Biochemist: A helical tyrosine stands out at this site on acyl-CoA-binding protein from Mycenaceae, offering a nanobody both a ring to lie against and a hydroxyl for hydrogen bonding.

The target sequence is: MAKEKFEAATEIAKNLPRHASLKRSGDDALYLYGYYMQATAGDNNTPRPGASLKAKWDAWNSAKGTPKEKACTMYVERVVKILTAAGDPESKRYLAQIEAAK

The starting nanobody is: QVQLVESGGGLVQAGGSLRLSCAASGYTSSIAVVGWFRQAPGKEREGVAAMIFIDDMPLYADSVKGRFTISRDKGKNTVYLQMDSLKPEDTATYYCAAIDSNSDKNGYSQWGQGTQVTVSS

Predicted complex (target, then binder):
Amino acid sequence: MAKEKFEAATEIAKNLPRHASLKRSGDDALYLYGYYMQATAGDNNTPRPGASLKAKWDAWNSAKGTPKEKACTMYVERVVKILTAAGDPESKRYLAQIEAAK
Amino acid sequence: QVQLVESGGGLVQAGGSLRLSCAASGYTSSIAVVGWFRQAPGKEREGVAAMIFIDDMPLYADSVKGRFTISRDKGKNTVYLQMDSLKPEDTATYYCAAIDSNSDKNGYSQWGQGTQVTVSS
Repeated sequence: MAKEKFEAATEIAKNLPRHASLKRSGDDALYLYGYYMQATAGDNNTPRPGASLKAKWDAWNSAKGTPKEKACTMYVERVVKILTAAGDPESKRYLAQIEAAK
Repeated sequence: QVQLVESGGGLVQAGGSLRLSCAASGYTSSIAVVGWFRQAPGKEREGVAAMIFIDDMPLYADSVKGRFTISRDKGKNTVYLQMDSLKPEDTATYYCAAIDSNSDKNGYSQWGQGTQVTVSS
């Protein structure tokens, strides 16, 4: 249920950079990265990297303590928020795909 | 579910190089992270490097940064650790481990058997 919607949302997120009508902030990208990693890998116990990679690592580290199922929910809700704000026909189709995932 | 097998260890002179391989088999599509760890006699096991599979982000411990390089061959389901400028203090048993997104266990759920690296002065 949460996992199936998460899987649909991750596939849709791969298409967001190609979607001309969608605006994606750097904060959205880091939020999605952090909760993706928390959902799939759990708490971040890796060495902290150098400056160019710190932002992604810190996003994952900030999600530490979130149970994996809740991390899936956090990820899905943010993708839904992005698509809802876009509001175009393709985004509405993606929203329907997430809602229908079982 | 996922099995990991290390290879490439051996004896090498200080300043030399070795390349370790971590071959993954089984249900490899659920791997989120592969890490390299090492443990020398009388010391705690420590993380050395990690590869984050979603974006191929390499992560390194400070003690090996600039000398070790982690890389991945998706076609062979293999993660490599290229170890250059080896020092006697790099002598340890090296393990690869995977974080499996389908596992209930938090952290690394699958471990290889280990491969010995010995660096002589």

Structural biologist: The structures and binding effects here are all computed predictions, with no experimental measurement behind them. That tyrosine is target Tyr33, and it faces CDR2, while CDR1 and CDR3 meet the target around Thr40 and Ala41. Numbering is sequential along each chain. Each trial mutates the best nanobody so far, which we call the reference.

Biochemist: Start with L59I in CDR2, where Leu59 rests against target Thr46, Pro49 and Trp57. Is the predicted binder better, worse or equivalent?

Structural biologist: Better, and it becomes the reference. Ile59 keeps target Thr46 and exchanges the other partners for Pro47. Branching nearer the backbone may suit that target loop in this setting.

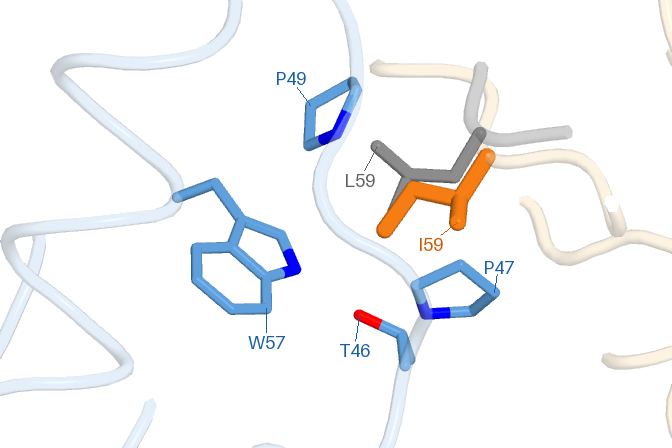
L59I is shown with the old side chain gray, the new one orange, and target Thr46, Pro47, Pro49 and Trp57 blue. Dashes in these pictures mark polar contacts in a single prediction; the text counts only contacts that most of the models share.

Biochemist: Asn106 in CDR3 only grazes target Lys68. With N106T, is modelled binding increased, decreased or unchanged?

Structural biologist: Essentially unchanged, so Asn106 stays. The threonine finds no lasting partner, which suggests that this position contributes little.

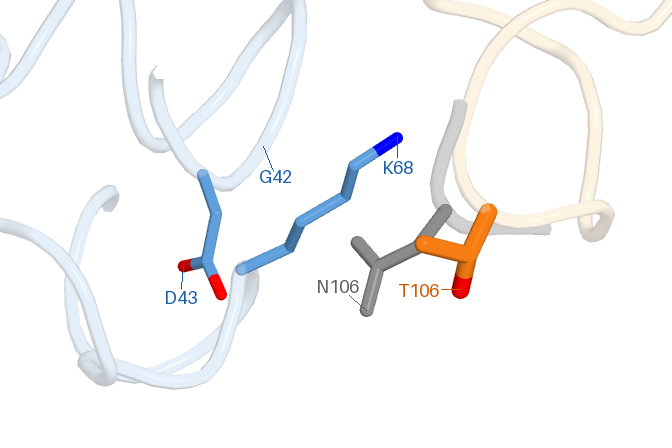
N106T is shown with target Gly42, Asp43 and Lys68.

Biochemist: Does V33L push predicted affinity up or down? The nanobody's Val33, in CDR1, brushes target Met37 and Ala41.

Structural biologist: Up, and Leu33 joins Ile59 in the reference. It makes only a glancing contact with target Ala41, so the contacts don't explain the gain.

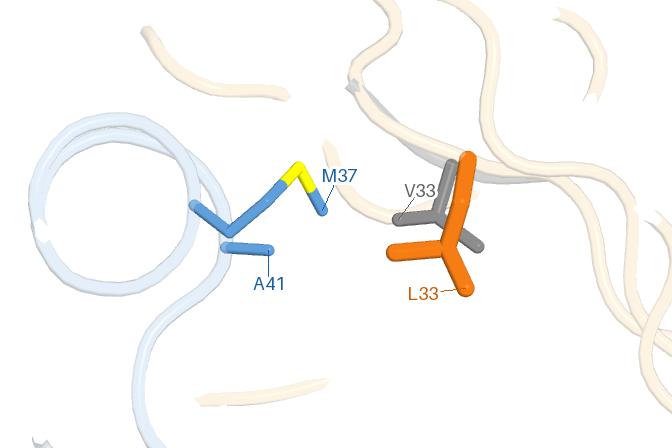
V33L appears beside target Met37 and Ala41.

Biochemist: Evaluate L33F, I52L and S101T together. Leu33 skims target Ala41, Ile52 in CDR2 lies against target Met37 and Trp60, and Ser101 in CDR3 meets target Thr40.

Structural biologist: A far worse binder is predicted, and the reference stands. The nanobody cannot be placed reliably, so there are no new contacts to read. A bulky ring or a reshaped side chain might spoil the fit, but no single mutation can be blamed.

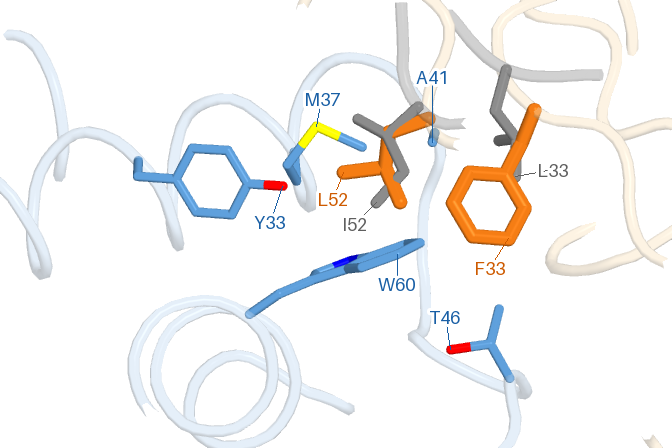
I52L and L33F are shown with target Tyr33, Met37, Ala41, Thr46 and Trp60.

Biochemist: Classify the effect of D55Y. Asp55 in CDR2 leans on target Tyr33, hydrogen bonds to it, and forms a salt bridge with target Lys56.

Structural biologist: Predicted binding is greatly decreased, so Asp55 stays. No dependable binding arrangement emerges. Tyrosine removes the negative charge facing the lysine and adds bulk, and either could be costly.

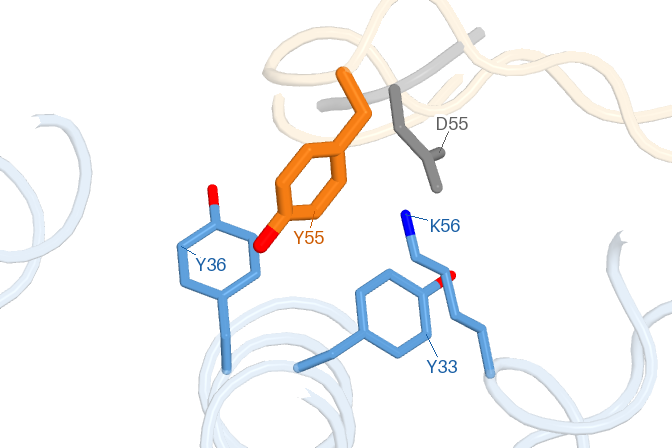
D55Y is shown with target Tyr33, Tyr36 and Lys56.

Biochemist: Which way does M57L move affinity? Met57 in CDR2 lies across target Tyr33, Leu53 and Lys56.

Structural biologist: Far down in the prediction, and we keep methionine. Of those partners Leu57 retains only Lys56, although nanobody Leu33 gains target Trp60. Methionine's flexible, unbranched chain probably follows this surface in a way that leucine cannot.

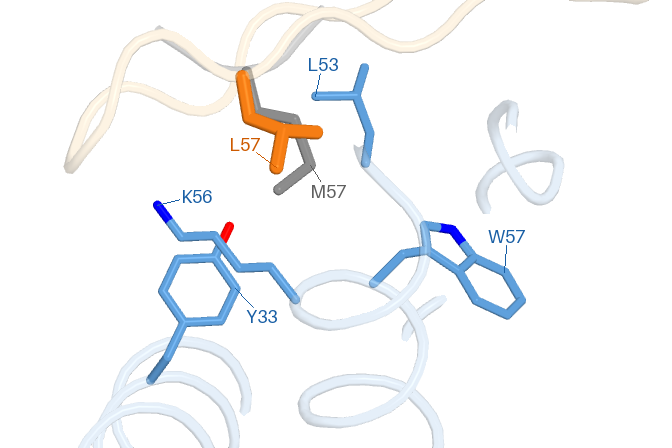
M57L appears among target Tyr33, Leu53, Lys56 and Trp57.

Biochemist: In the reference, Ile54 of CDR2 sits against target Tyr36. Is I54R better, worse or equivalent?

Structural biologist: About equivalent as modelled, so Ile54 remains. Arginine reaches target Tyr33 and Met37 as well as Tyr36. Its hydrocarbon stem may stand in for isoleucine, but the wider contact brings no clear benefit.

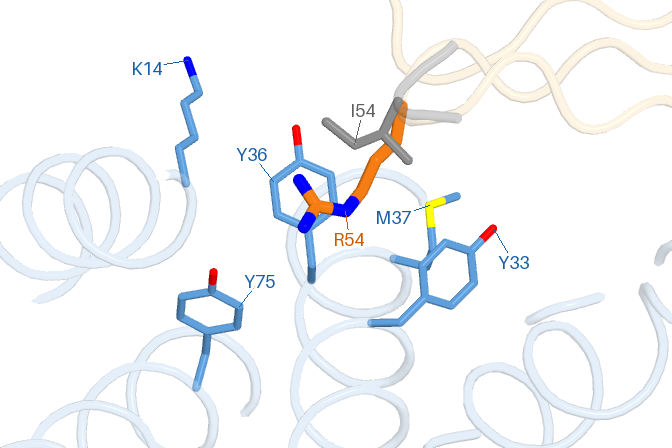
I54R is shown with target Lys14, Tyr33, Tyr36, Met37 and Tyr75.

Biochemist: How would you classify D55H, which replaces the aspartate bonded to target Tyr33 and Lys56?

Structural biologist: Computed binding is sharply decreased, and the reference holds. The complex has no trustworthy geometry. Histidine can hydrogen bond but, like tyrosine, supplies no negative charge, so both results point to a need for the compact carboxylate.

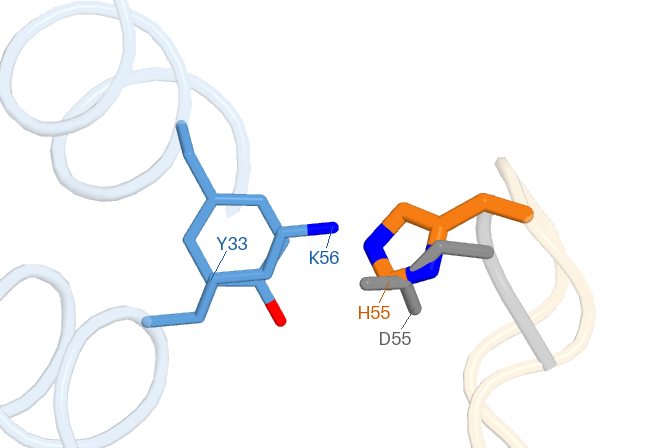
D55H appears beside target Tyr33 and Lys56.

Biochemist: Ala32 in CDR1 nestles against target Thr40 and Ala41. Does A32Y send affinity up or down?

Structural biologist: Steeply down, by prediction, so alanine stays. The nanobody's placement becomes uncertain. I infer that a methyl group fits this close approach to the helix, while a ring has no room.

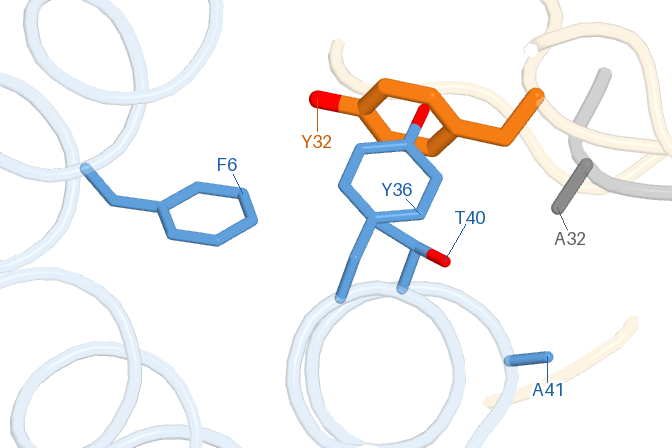
A32Y is shown with target Phe6, Tyr36, Thr40 and Ala41.

Biochemist: Evaluate I54N, at the isoleucine resting on target Tyr36.

Structural biologist: A worse predicted binder, and it is not kept. Asn54 still meets target Tyr36, but nanobody Pro58 loses target Leu53. A short polar amide probably offers the ring less nonpolar surface than isoleucine or arginine's stem does.

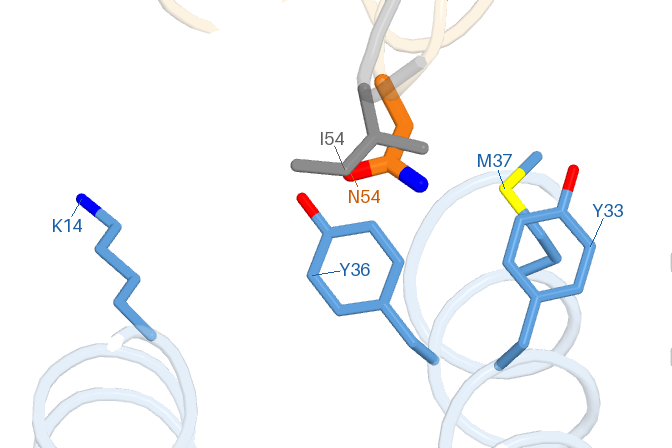
I54N appears with target Lys14, Tyr33, Tyr36 and Met37.

Biochemist: This trial combines L33Y, I59L and D100R. Leu33 grazes target Ala41, Ile59 contacts target Thr46 and Pro47, and Asp100 in CDR3 brushes target Thr40. Is binding increased, decreased or unchanged?

Structural biologist: Greatly decreased in the model, and none of them carries forward. No credible docking results. This is another set with an aromatic at nanobody position 33, which hints at crowding without isolating it.

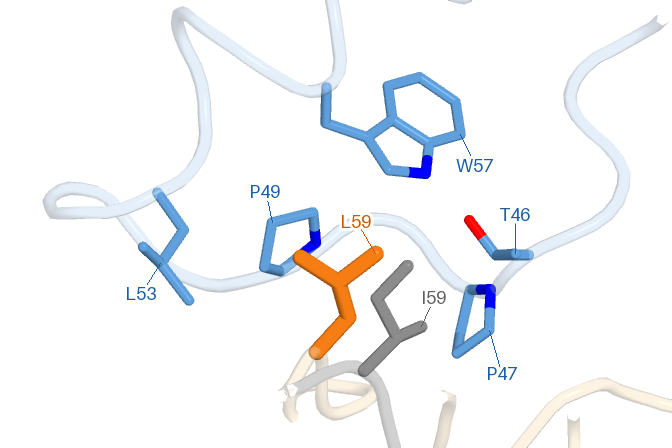
I59L is shown with target Thr46, Pro47, Pro49, Leu53 and Trp57.

Biochemist: What about I54L, which moves the branch of the side chain touching target Tyr36: up or down?

Structural biologist: Neither direction, it seems from the prediction, so the reference is unchanged. Leu54 touches target Tyr33, Tyr36 and Met37, while nanobody Met57 loses target Tyr33. The position appears tolerant of different shapes if they supply some hydrocarbon.

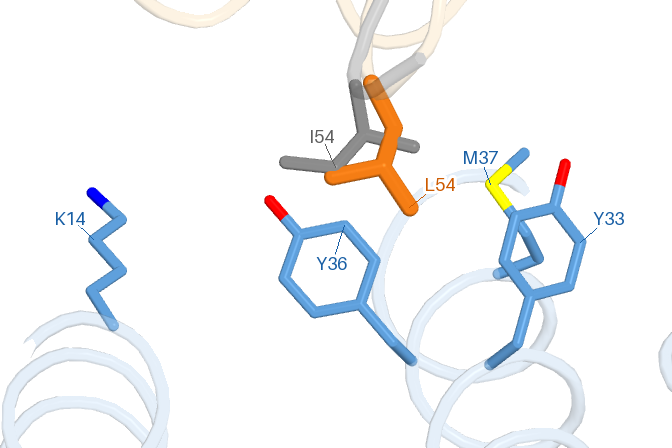
I54L appears among target Lys14, Tyr33, Tyr36 and Met37.

Biochemist: Is A32F better, worse or equivalent, replacing the alanine against target Thr40 and Ala41?

Structural biologist: Far worse as computed, and Ala32 remains. There is no reliable bound structure. Phenylalanine lacks tyrosine's hydroxyl and fares similarly, so size is the likely problem.

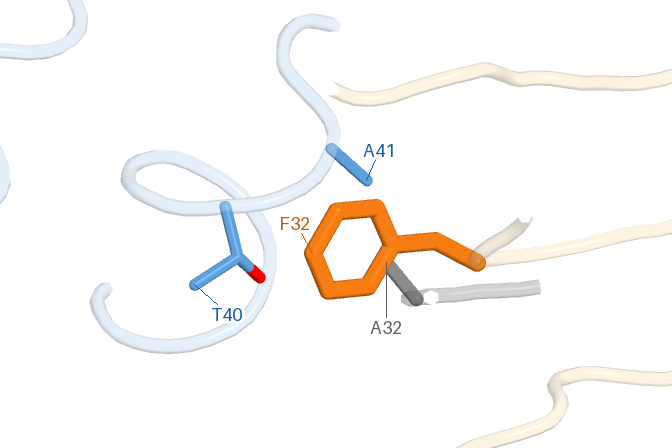
A32F is shown beside target Thr40 and Ala41.

Biochemist: Classify I99M. Ile99 in CDR3 presses on target Ala41.

Structural biologist: Expected binding is strongly decreased, so isoleucine stays. Met99 still touches target Ala41. Nanobody Leu33 gains target Trp60, Ser101 makes a backbone-to-backbone hydrogen bond with target Thr40, and Asn106 bonds to the backbone of target Asp43, while Met57 loses target Tyr33. Those changes don't account for so large a drop, and they show that added hydrogen bonds need not improve a design.

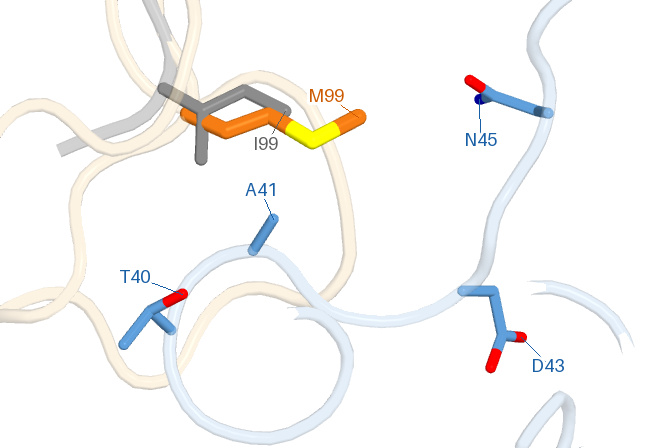
I99M appears with target Thr40, Ala41, Asp43 and Asn45.

Biochemist: Does D100R alone push affinity up or down? Asp100 has only that faint contact with target Thr40.

Structural biologist: Down in the prediction, and Asp100 is retained. Arginine skims target Thr40 and Lys68, and nanobody Leu33 gains target Trp60. Turning a negative charge positive near a lysine may be unfavorable, though the contacts are thin evidence.

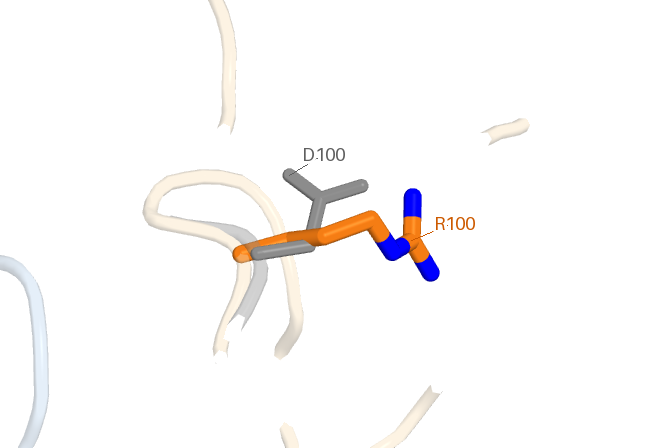
D100R is shown with no target residue near enough to draw.

Biochemist: Evaluate A32L, D100T and S101T together. Ala32 meets target Thr40 and Ala41, Asp100 grazes that threonine, and Ser101 rests on it.

Structural biologist: A much worse predicted binder, so the reference stays. Its position on the target is unresolved. Crowding by Leu32 would agree with the aromatic trials there, but the threonines could contribute too.

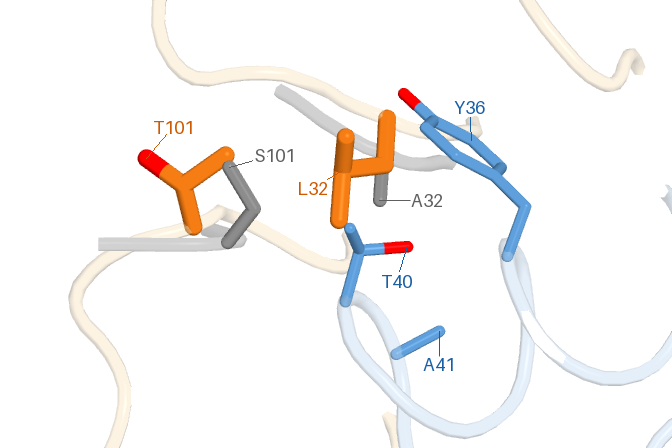
A32L and S101T appear with target Tyr36, Thr40 and Ala41.

Biochemist: With I99L, at the isoleucine against target Ala41, is binding increased, decreased or unchanged?

Structural biologist: Heavily decreased, according to the model, and Ile99 stays. No convincing complex forms. Leucine is just as large and similarly nonpolar, so with the methionine result this suggests that isoleucine's branch next to the backbone matters.

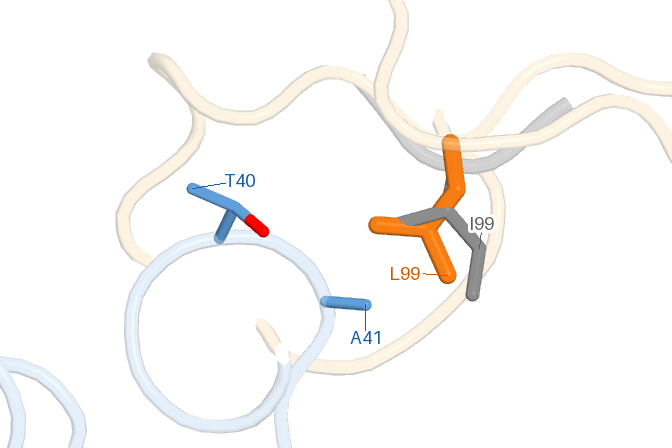
I99L is shown beside target Thr40 and Ala41.

Biochemist: Take I54V, I59L and S101A together. Ile54 contacts target Tyr36, Ile59 target Thr46 and Pro47, and Ser101 target Thr40. Up or down?

Structural biologist: Predicted affinity goes up, and this becomes the reference. Val54 and Ala101 keep those partners, while the restored Leu59 returns to target Thr46, Pro49 and Trp57. Nanobody Leu33 gains target Trp60, and Met57 loses target Tyr33. Smaller side chains may let the loops settle differently, but the credit belongs to the set. Since isoleucine was favored at 59 earlier, the preference there may depend on its surroundings, or the other mutations may outweigh a cost.

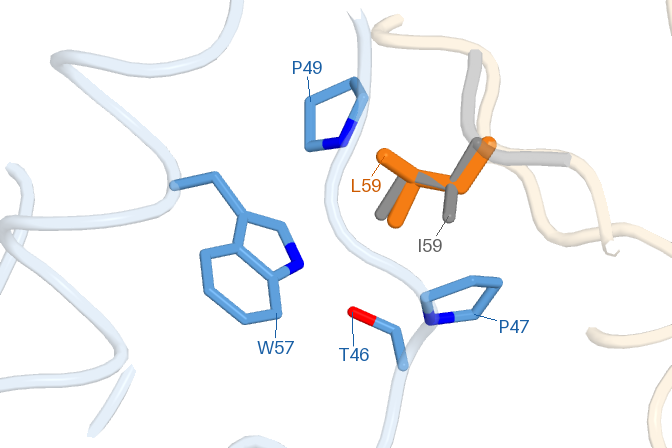
I59L appears with target Thr46, Pro47, Pro49 and Trp57.

Biochemist: Evaluate D100R, A101K and K105H, all in CDR3. Asp100 brushes target Thr40, Ala101 sits on it, and Lys105 just reaches target Lys68.

Structural biologist: Far worse in predicted binding, so the reference holds. Arg100 grazes target Thr40 and Lys68, Lys101 lies on that threonine, and His105 has a backbone hydrogen bond with that lysine. Nanobody Met57 also regains target Tyr33. Extra positive charge near target Lys68 could be responsible, as suspected for D100R alone, but the contributions cannot be separated.

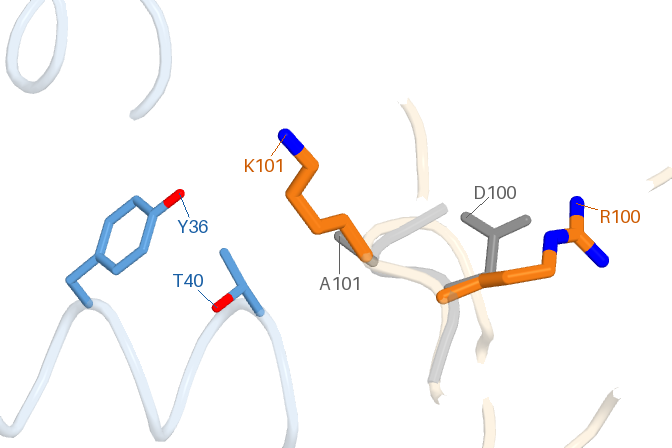
A101K and D100R are shown with target Tyr36 and Thr40.

Biochemist: Which design is best overall?

Structural biologist: The one carrying V33L, I54V and S101A, with position 59 back at its original leucine. It is predicted to bind far better than the start, and its interface is modelled with confidence.

Its sequence is: QVQLVESGGGLVQAGGSLRLSCAASGYTSSIALVGWFRQAPGKEREGVAAMIFVDDMPLYADSVKGRFTISRDKGKNTVYLQMDSLKPEDTATYYCAAIDANSDKNGYSQWGQGTQVTVSS

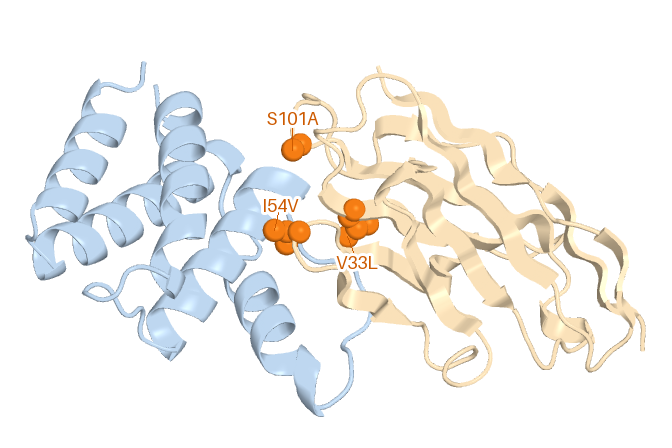
The whole final complex shows the target in pale blue and the nanobody in pale orange, with side chains that differ from the start as orange spheres.

Biochemist: So what does this target want from a binder?

Structural biologist: The predictions favor a closely fitted, largely nonpolar surface with a charged anchor. In CDR2, that means Asp55 paired with target Tyr33 and Lys56, and flexible Met57 across target Leu53 and Lys56. Ile52 covers target Met37 and Trp60, though it is never varied alone. Position 54 accepts several side chains that present hydrocarbon to target Tyr36, and position 59 takes leucine or isoleucine beside target Thr46.

Around target Thr40 and Ala41, they favor tiny Ala32, beta-branched Ile99 and a small residue at 101. In the best design, nanobody Leu33 reaches target Trp60, and the untested Asn102 hydrogen bonds to target Lys3.

They argue against bulk at nanobody position 32, rings in place of Asp55, a short polar amide at 54, arginine at 100 and, less certainly, aromatics at 33. Even conservative hydrophobic swaps at 57 and 99 carry large predicted costs, so shape appears to matter as much as chemical class.